A tryptophan lies at one end of a mostly helical patch on the target, a transglycosylase SLT domain-containing protein from Acetobacteraceae. Facing that patch is a minibinder of 75 residues.

Target sequence: MKIANDYGLDVGQLKHVIITPALKSLGLDGEAAVNLVTGTALAESHARYVQQINGPALGLWQMEPATHKDIWQNYLHYKPDLVAKLTFIMNGQERESQLMHNLAYGAALCRILYLRSKEPLPDAKDAVALSAYHKQVYNTQLGKANPQTNIPHFAAAIAA

Starting binder: SPDEYVVIFRKARKKLKKRVKREGNAKKGEIYSAAVELDGIRYRAYFRYLGEEDGEFHAMLLRVRELSDDEPTAD

Modelled complex:
Amino acid sequence: MKIANDYGLDVGQLKHVIITPALKSLGLDGEAAVNLVTGTALAESHARYVQQINGPALGLWQMEPATHKDIWQNYLHYKPDLVAKLTFIMNGQERESQLMHNLAYGAALCRILYLRSKEPLPDAKDAVALSAYHKQVYNTQLGKANPQTNIPHFAAAIAA
Amino acid sequence: SPDEYVVIFRKARKKLKKRVKREGNAKKGEIYSAAVELDGIRYRAYFRYLGEEDGEFHAMLLRVRELSDDEPTAD
């Protein structure tokens, strides 16, 4: 008997109905990016929880408010065309709450966090490399992710 | 579409840039708007003015609203 991960959302629908169109709206799609953002939602919340219990992280991608503020102030401030595309997704609504209420916005901000890194995306079908990249770039300072434990999440994202 | 928002942003930013240059009274951090048309549909775009950096005009799109037929287009 295989012990399976207990995901909240259907992974195929999350990947293909939510994440892929959101990244395409930004012009930041591609198989590696889609698999990375999908696997990040699986690793961070099992695609189940939109708010951290007893903690500050928000949405399926578990982005902290401080990280979200830093992306806007220190990255998106210098990317006005990307902001215009992102405004299409959120259109004047309060930004931080969209991490919980708007799955397309959550996916977009996850992708933009990865876009800030100078490190090239790993191979789209390499679950080990995708998990390591998530740990290196996304789940860094106070993050508790173990990249070895997360490999099945990225394998599930690839397979979906 | 997001590509339409980029076009709307660039059209409205150009109008705002010309208005700021002519009037010279825009304040960094304040919100301004401009009305533009794309493919027969009228929009009002709202910006936060970010000032000039290295001689370049900077503004960040905040919101786009489609104007109804009875709404004014004056900026």
């Amino acid at each position: 008997m295989k012990i399976a991960n207990d995901y909240g959302l259907d992974v195929g629908q999350l990947k293909h109905v939510i994440i892929t169109p959101a990244l395409k709206s930004l012009g930041l799609d591609g198989e590696a990016a889609v698999n990375l953002v999908t696997g990040t939602a699986l690793a961070e919340s099992h695609a189940r929880y939109v708010q951290q219990i007893n903690g500050p992280a928000l949405g399926l991608w578990q982005m902290e408010p401080a990280t979200h503020k830093d992306i806007w102030q220190n990255y998106l401030h210098y990317k006005p065309d990307l902001v215009a595309k992102l405004t299409f997704i959120m259109n004047g609504q309060e930004r931080e709450s969209q991490l919980m209420h708007n799955l397309a916005y959550g996916a977009a901000l996850c992708r933009i966090l990865y876009l800030r890194s100078k490190e090239p995306l790993p191979d789209a079908k390499d679950a080990v490399a995708l998990s390591a990249y998530h740990k290196q770039v996304y789940n860094t300072q106070l993050g508790k992710a173990n990249p070895q434990t997360n490999i099945p999440h990225f394998a599930a994202a690839i397979a979906a | 579409s997001p590509d339409e928002y980029v076009v709307i942003f660039r059209k409205a930013r150009k109008k705002l840039k010309k208005r700021v240059k002519r009037e010279g009274n825009a304040k960094k951090g304040e919100i301004y708007s401009a009305a533009v048309e794309l493919d027969g549909i009228r929009y009002r775009a709202y910006f936060r003015y970010l000032g000039e950096e290295d001689g370049e005009f900077h503004a960040m799109l905040l919101r786009v609203r489609e104007l109804s037929d009875d709404e004014p287009t004056a900026d």

All structures here are predicted, and every binding outcome is computed from them rather than measured. Each mutant is made from the best binder so far, called the reference, and compared with it.

## Position 5

Binder Tyr5, on the first helix, rests against target Thr87 and Phe88. Would the Tyr5Leu mutant outcompete the starting design?

No, it is predicted to lose by a wide margin. No reliable binding arrangement emerges, perhaps because leucine cannot cover the surface that the aromatic ring does.

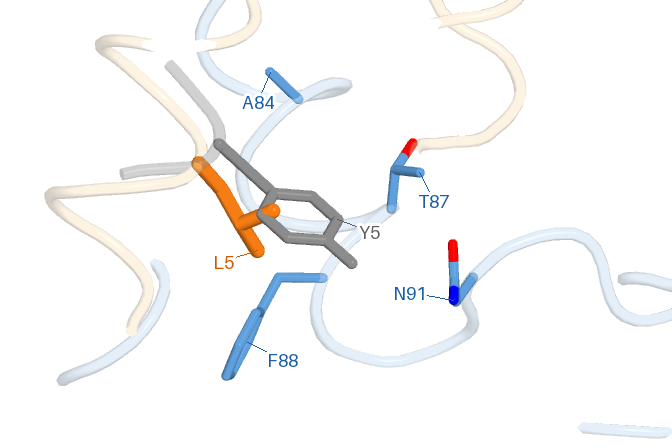
Tyr5Leu is laid onto the reference pose near target Thr87 and Phe88, with the old side chain gray, the new one orange and target residues blue. Dashes in these pictures mark polar contacts in a single prediction; the discussion ignores those that don't recur across predictions.

## Position 60

Binder Met60, on the third strand, touches target Trp72. What happens to binding with Met60His?

Predicted binding improves, and this mutant becomes the reference. His60 keeps the Trp72 contact, adds target His77 and Val83, and hydrogen-bonds to the backbone of target Leu76 and His77. Binder His58 also meets target Tyr78. A ring that can both pack and hydrogen-bond seems to suit this spot.

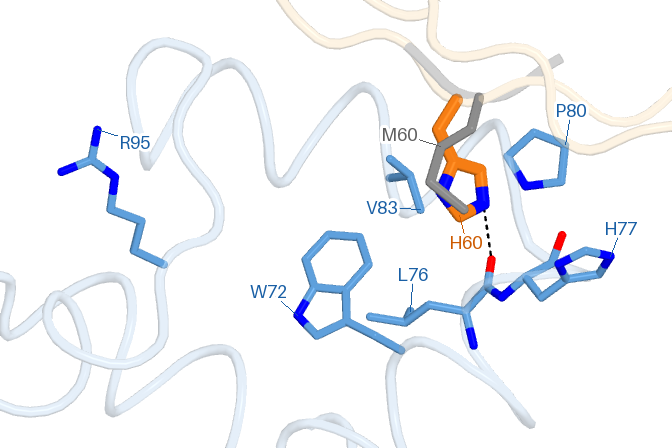
Met60His is shown with target Trp72, Leu76, His77 and Val83.

## Position 7

Binder Val7, on the first helix, has no lasting target contact. Does Val7Ala compromise binding?

Yes, modelled binding is compromised, although binder Glu53 gains a contact with target His77. The contacts do not explain the loss.

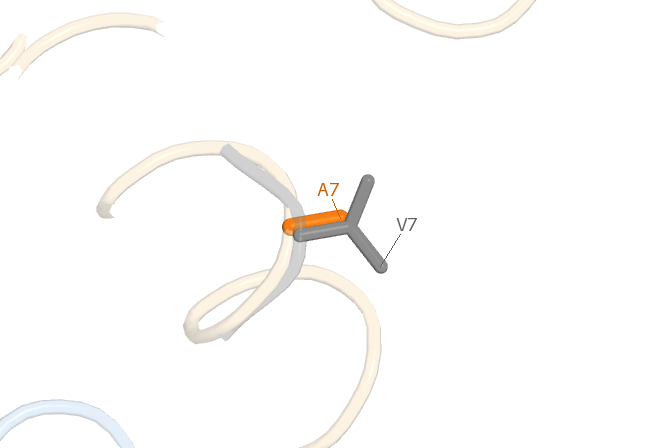
Val7Ala is shown with no target residue nearby.

## Position 6

Binder Val6, on the same helix, lies against target Asp81 and Lys85. Is there any benefit from Val6Leu?

None; it is a predicted liability. Leucine keeps both partners, but binder His60 loses target Trp72. The longer side chain may shift how the binder sits.

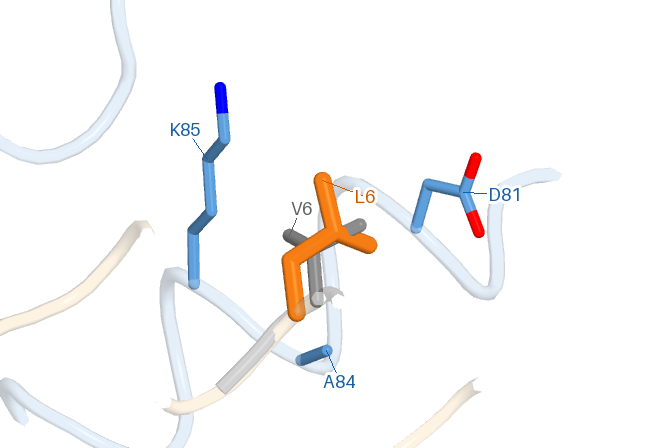
Val6Leu appears beside target Asp81, Ala84 and Lys85.

## Positions 30 and 74

Binder Glu30, on the first strand, and Ala74, in a loop, make no steady target contact. Is Glu30Asp/Ala74Asn expected to enhance or reduce affinity?

It is expected to do neither, and the reference stays. Neither new residue engages the target. Binder Arg48 comes near the like-charged target Arg95, with no evident net cost.

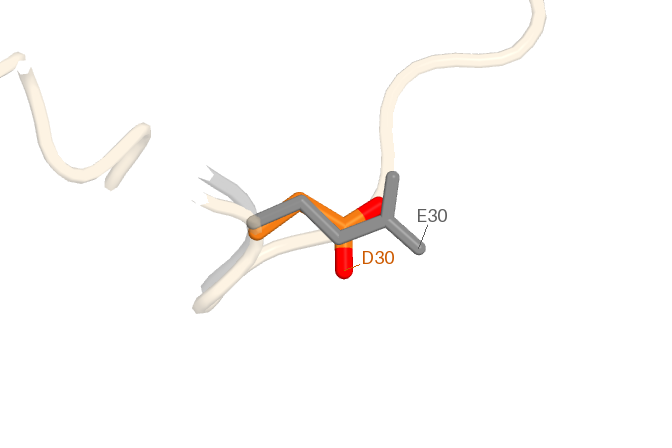
Glu30Asp is shown with no target residue in range.

## Position 62

Binder Leu62, on the third strand, only grazes target Thr87 and Gly92. Might the Leu62Val mutant bind more poorly?

No, predicted binding is similar, and the mutation is set aside. Valine still brushes Thr87, and binder Glu53 gains contact with target His77. So marginal a position probably has little to lose from trimming.

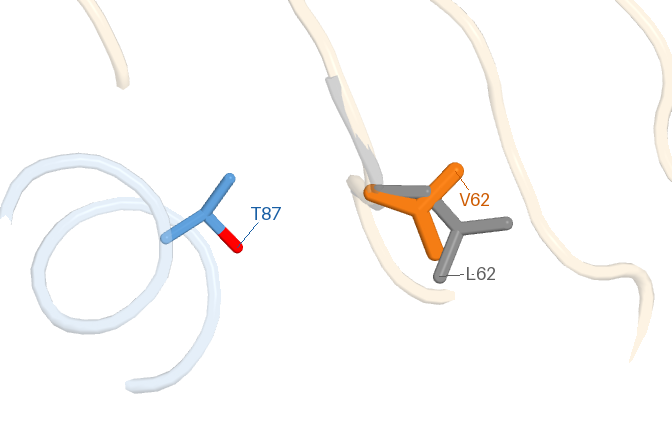
Leu62Val appears next to target Thr87.

## Position 60 again

Binder His60 contacts target Trp72, His77 and Val83 and bonds to the target backbone. Would His60Phe outcompete the reference?

No, it is predicted to lose heavily, and it cannot be placed on the target with confidence. Phenylalanine has a ring but no ring nitrogens, which suggests that the hydrogen bonds matter.

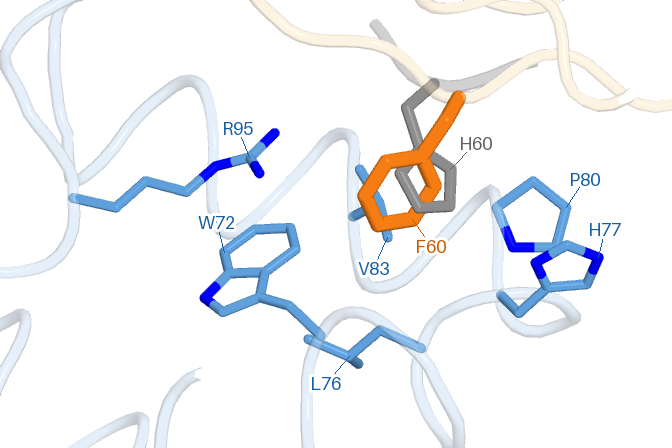
His60Phe is shown with target Trp72, Leu76, His77 and Val83.

## Positions 60 and 62

Binder His60 bonds to the backbone of target Leu76 and His77, while binder Leu62 skims target Thr87 and Gly92. What happens with His60Ala/Leu62Val?

Computed binding deteriorates. Ala60 scarcely reaches target Val83, and Val62 brushes target Thr87, Gly92 and Gln93. Since Leu62Val alone is neutral, losing histidine's packing and bonds is the likely cause.

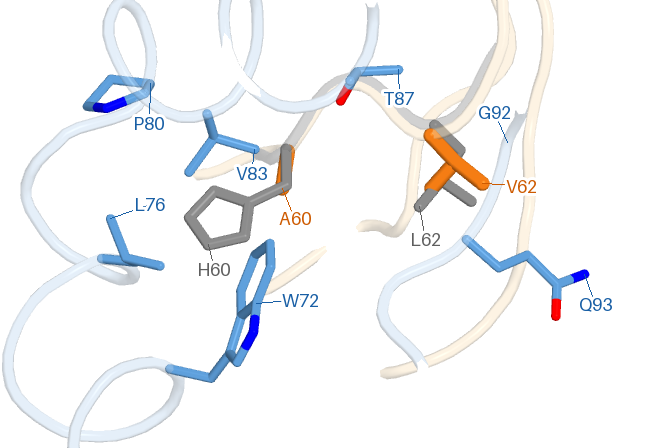
His60Ala/Leu62Val is shown with target Trp72, Val83, Thr87 and Gly92.

## Position 58

Binder His58, on the third strand, leans on target Tyr78. Does His58Thr compromise binding?

Yes, in the prediction it does. Threonine loses Tyr78 and only grazes target His77; it is probably too short to replace the ring.

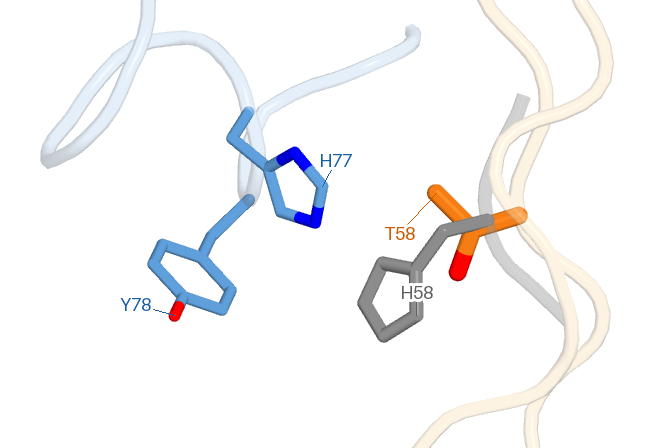
His58Thr appears beside target His77 and Tyr78.

## Positions 10 and 63

Arg10, on the binder's first helix, forms a salt bridge with target Asp81, while Arg63, on its third strand, lightly touches target Thr87 and Asn91. Is there any benefit from Arg10His/Arg63Leu?

None; it is a severe predicted liability, with no dependable model of the complex. Losing the salt bridge is a plausible cause, since histidine is shorter and mostly uncharged, but neither mutation is tested alone.

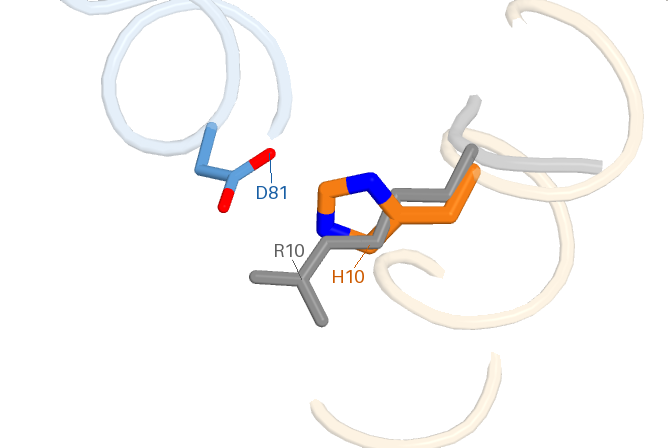
Arg10His is laid onto the reference pose near target Asp81.

## Positions 39 and 62

Binder Asp39 lies in a loop without steady target contact, and binder Leu62 skims target Thr87 and Gly92. Is Asp39Asn/Leu62Val expected to enhance or reduce affinity?

It is expected to enhance it, and both mutations join His60 in the reference. Neither position changes its contacts. The neutral result for Leu62Val alone points to Asp39Asn or the combination, though the contacts offer no reason.

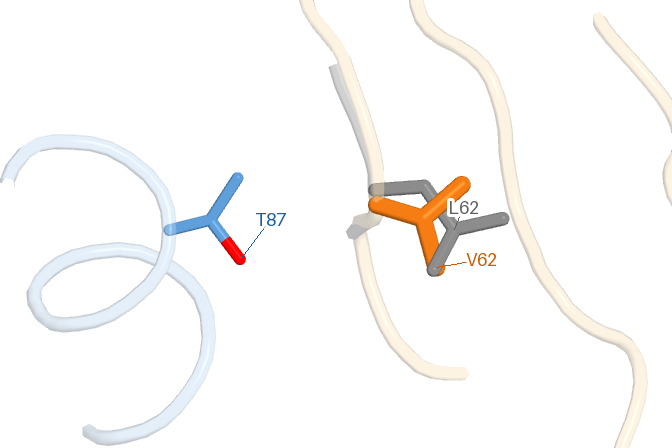
Leu62Val, one mutation of the pair, is shown by target Thr87.

## Position 13

Binder Arg13, on the first helix, just reaches target Pro80. Might Arg13Gly bind more poorly?

Yes, far poorer binding is expected, and no convincing complex is found. So light a contact hardly explains this; flexible glycine may instead destabilize a helix that carries much of the interface.

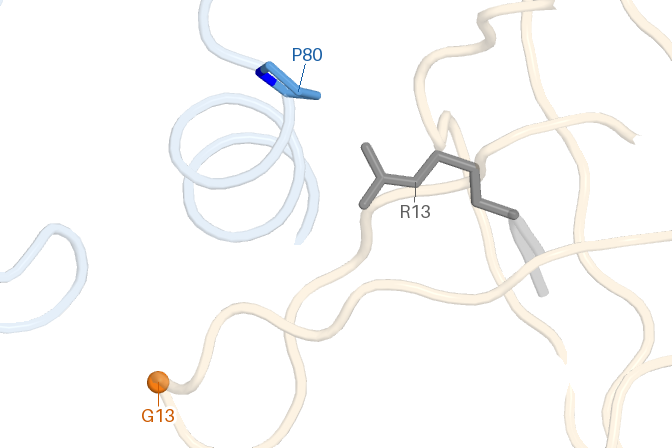
Arg13Gly is laid onto the reference pose near target Pro80.

## Position 30

Binder Glu30 has no regular partner on the target. What happens with Glu30Asp alone?

Predicted binding stays level, and the reference is unchanged. Aspartate keeps the charge and also lacks a partner, which may explain the tolerance. Elsewhere, binder Tyr5 picks up target Ala84.

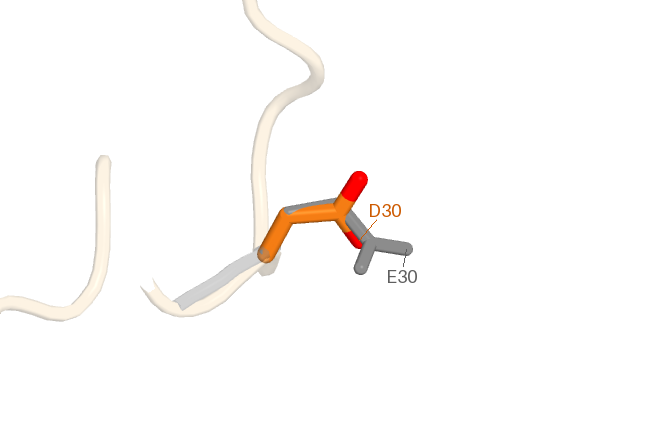
Glu30Asp is shown without any neighboring target residue.

## Position 47

Binder Phe47, on the second strand, makes no lasting target contact. Does Phe47Leu compromise binding?

It doesn't; it strengthens predicted binding and is carried into the reference. Leucine has no steady contact either, so the effect may come indirectly from packing within the binder.

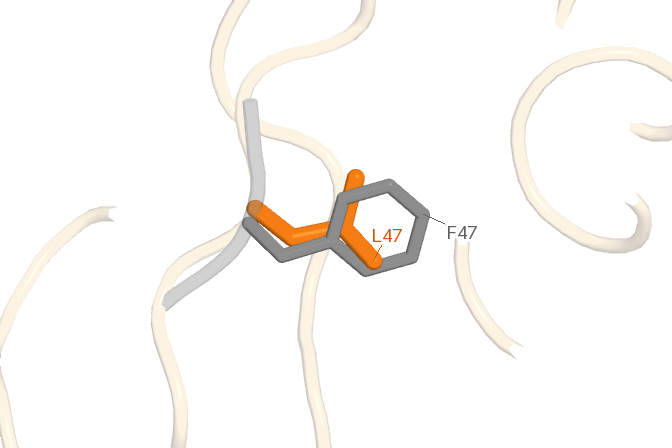
Phe47Leu is shown with no target residue close enough to draw.

## Positions 60 and 62 again

Binder His60 now nestles against target Trp72, His77, Pro80 and Val83, with its bonds to the target backbone intact, while binder Val62 grazes target Thr87 and Gly92. Is there any benefit from His60Tyr/Val62Ser?

None; the pair is a predicted liability. Tyr60 keeps most of the packing but hydrogen-bonds to target Glu94 in place of the Leu76 and His77 backbone, and Ser62 makes only glancing contacts. Binder Glu53 loses a hydrogen bond to target His77, and binder His58 loses target Tyr78. The larger ring may displace these neighbors, but serine's share cannot be separated.

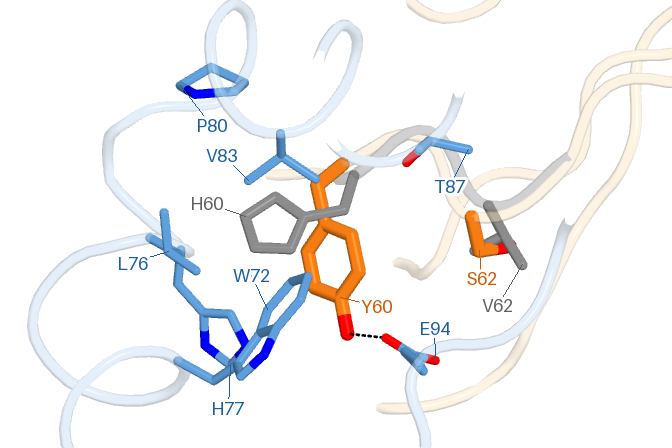
His60Tyr/Val62Ser is shown with target Trp72, His77, Thr87 and Glu94.

## Position 61

Binder Leu61, on the third strand, presses on target Ala84 and Thr87 and makes a backbone hydrogen bond to Thr87. Is Leu61Thr expected to enhance or reduce affinity?

It is expected to reduce it sharply. Threonine keeps both partners and hydrogen-bonds to Thr87 and the backbone of target Val83, while binder His60 loses target Pro80. Polar bonds apparently cannot replace leucine's nonpolar bulk.

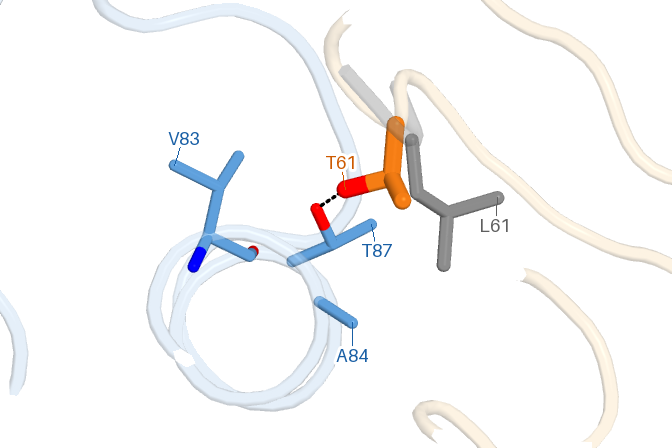
Leu61Thr appears with target Val83, Ala84 and Thr87.

## Position 50

Binder Leu50, on the second strand, rests on target His77. Might Leu50Val bind more poorly?

Yes, poorer binding is expected. Valine still meets His77, but binder His58 and His60 lose target Tyr78 and Trp72, respectively. The shorter side chain may alter how the sheet sits.

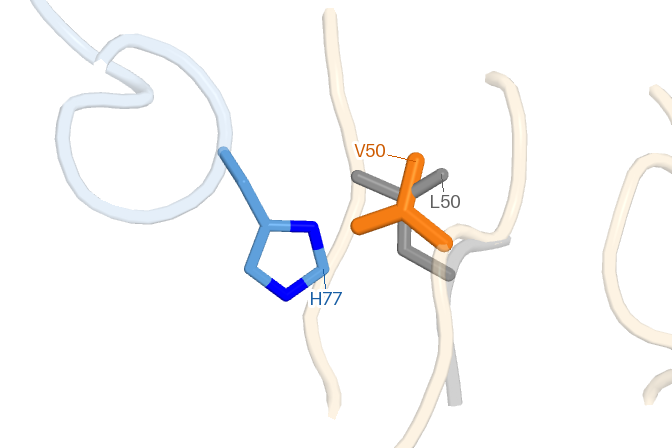
Leu50Val is shown against target His77.

## What does this target want?

The best design carries Asp39Asn/Phe47Leu/Met60His/Leu62Val. It is predicted to bind far better than the start, with a confidently modelled interface.

Final binder: SPDEYVVIFRKARKKLKKRVKREGNAKKGEIYSAAVELNGIRYRAYLRYLGEEDGEFHAHLVRVRELSDDEPTAD

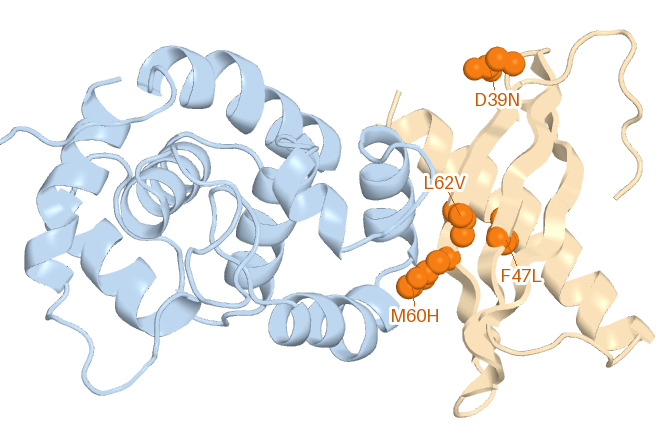
The final complex shows the target in pale blue, the binder in pale orange and the side chains changed from the start as orange spheres.

On the binder's helix, the predictions favor aromatic Tyr5 against target Thr87 and Phe88, compact Val6 against target Asp81 and Lys85, and probably positive Arg10 opposite Asp81. Binder Pro2 and Phe9 add nonpolar contacts but are untested.

On the binder's sheet, they favor His60, which both packs near target Trp72 and bonds to the target backbone. They also favor leucine's bulk at binder positions 50 and 61, against target His77 and Ala84 respectively, and the ring of binder His58 on target Tyr78. Binder Glu53 adds a hydrogen bond to His77, and Leu47 and perhaps Asn39 help without steady contact.

The predictions argue against glycine at binder position 13, replacing His60, enlarging Val6, or shrinking Tyr5, Val7, Leu50, His58 or Leu61.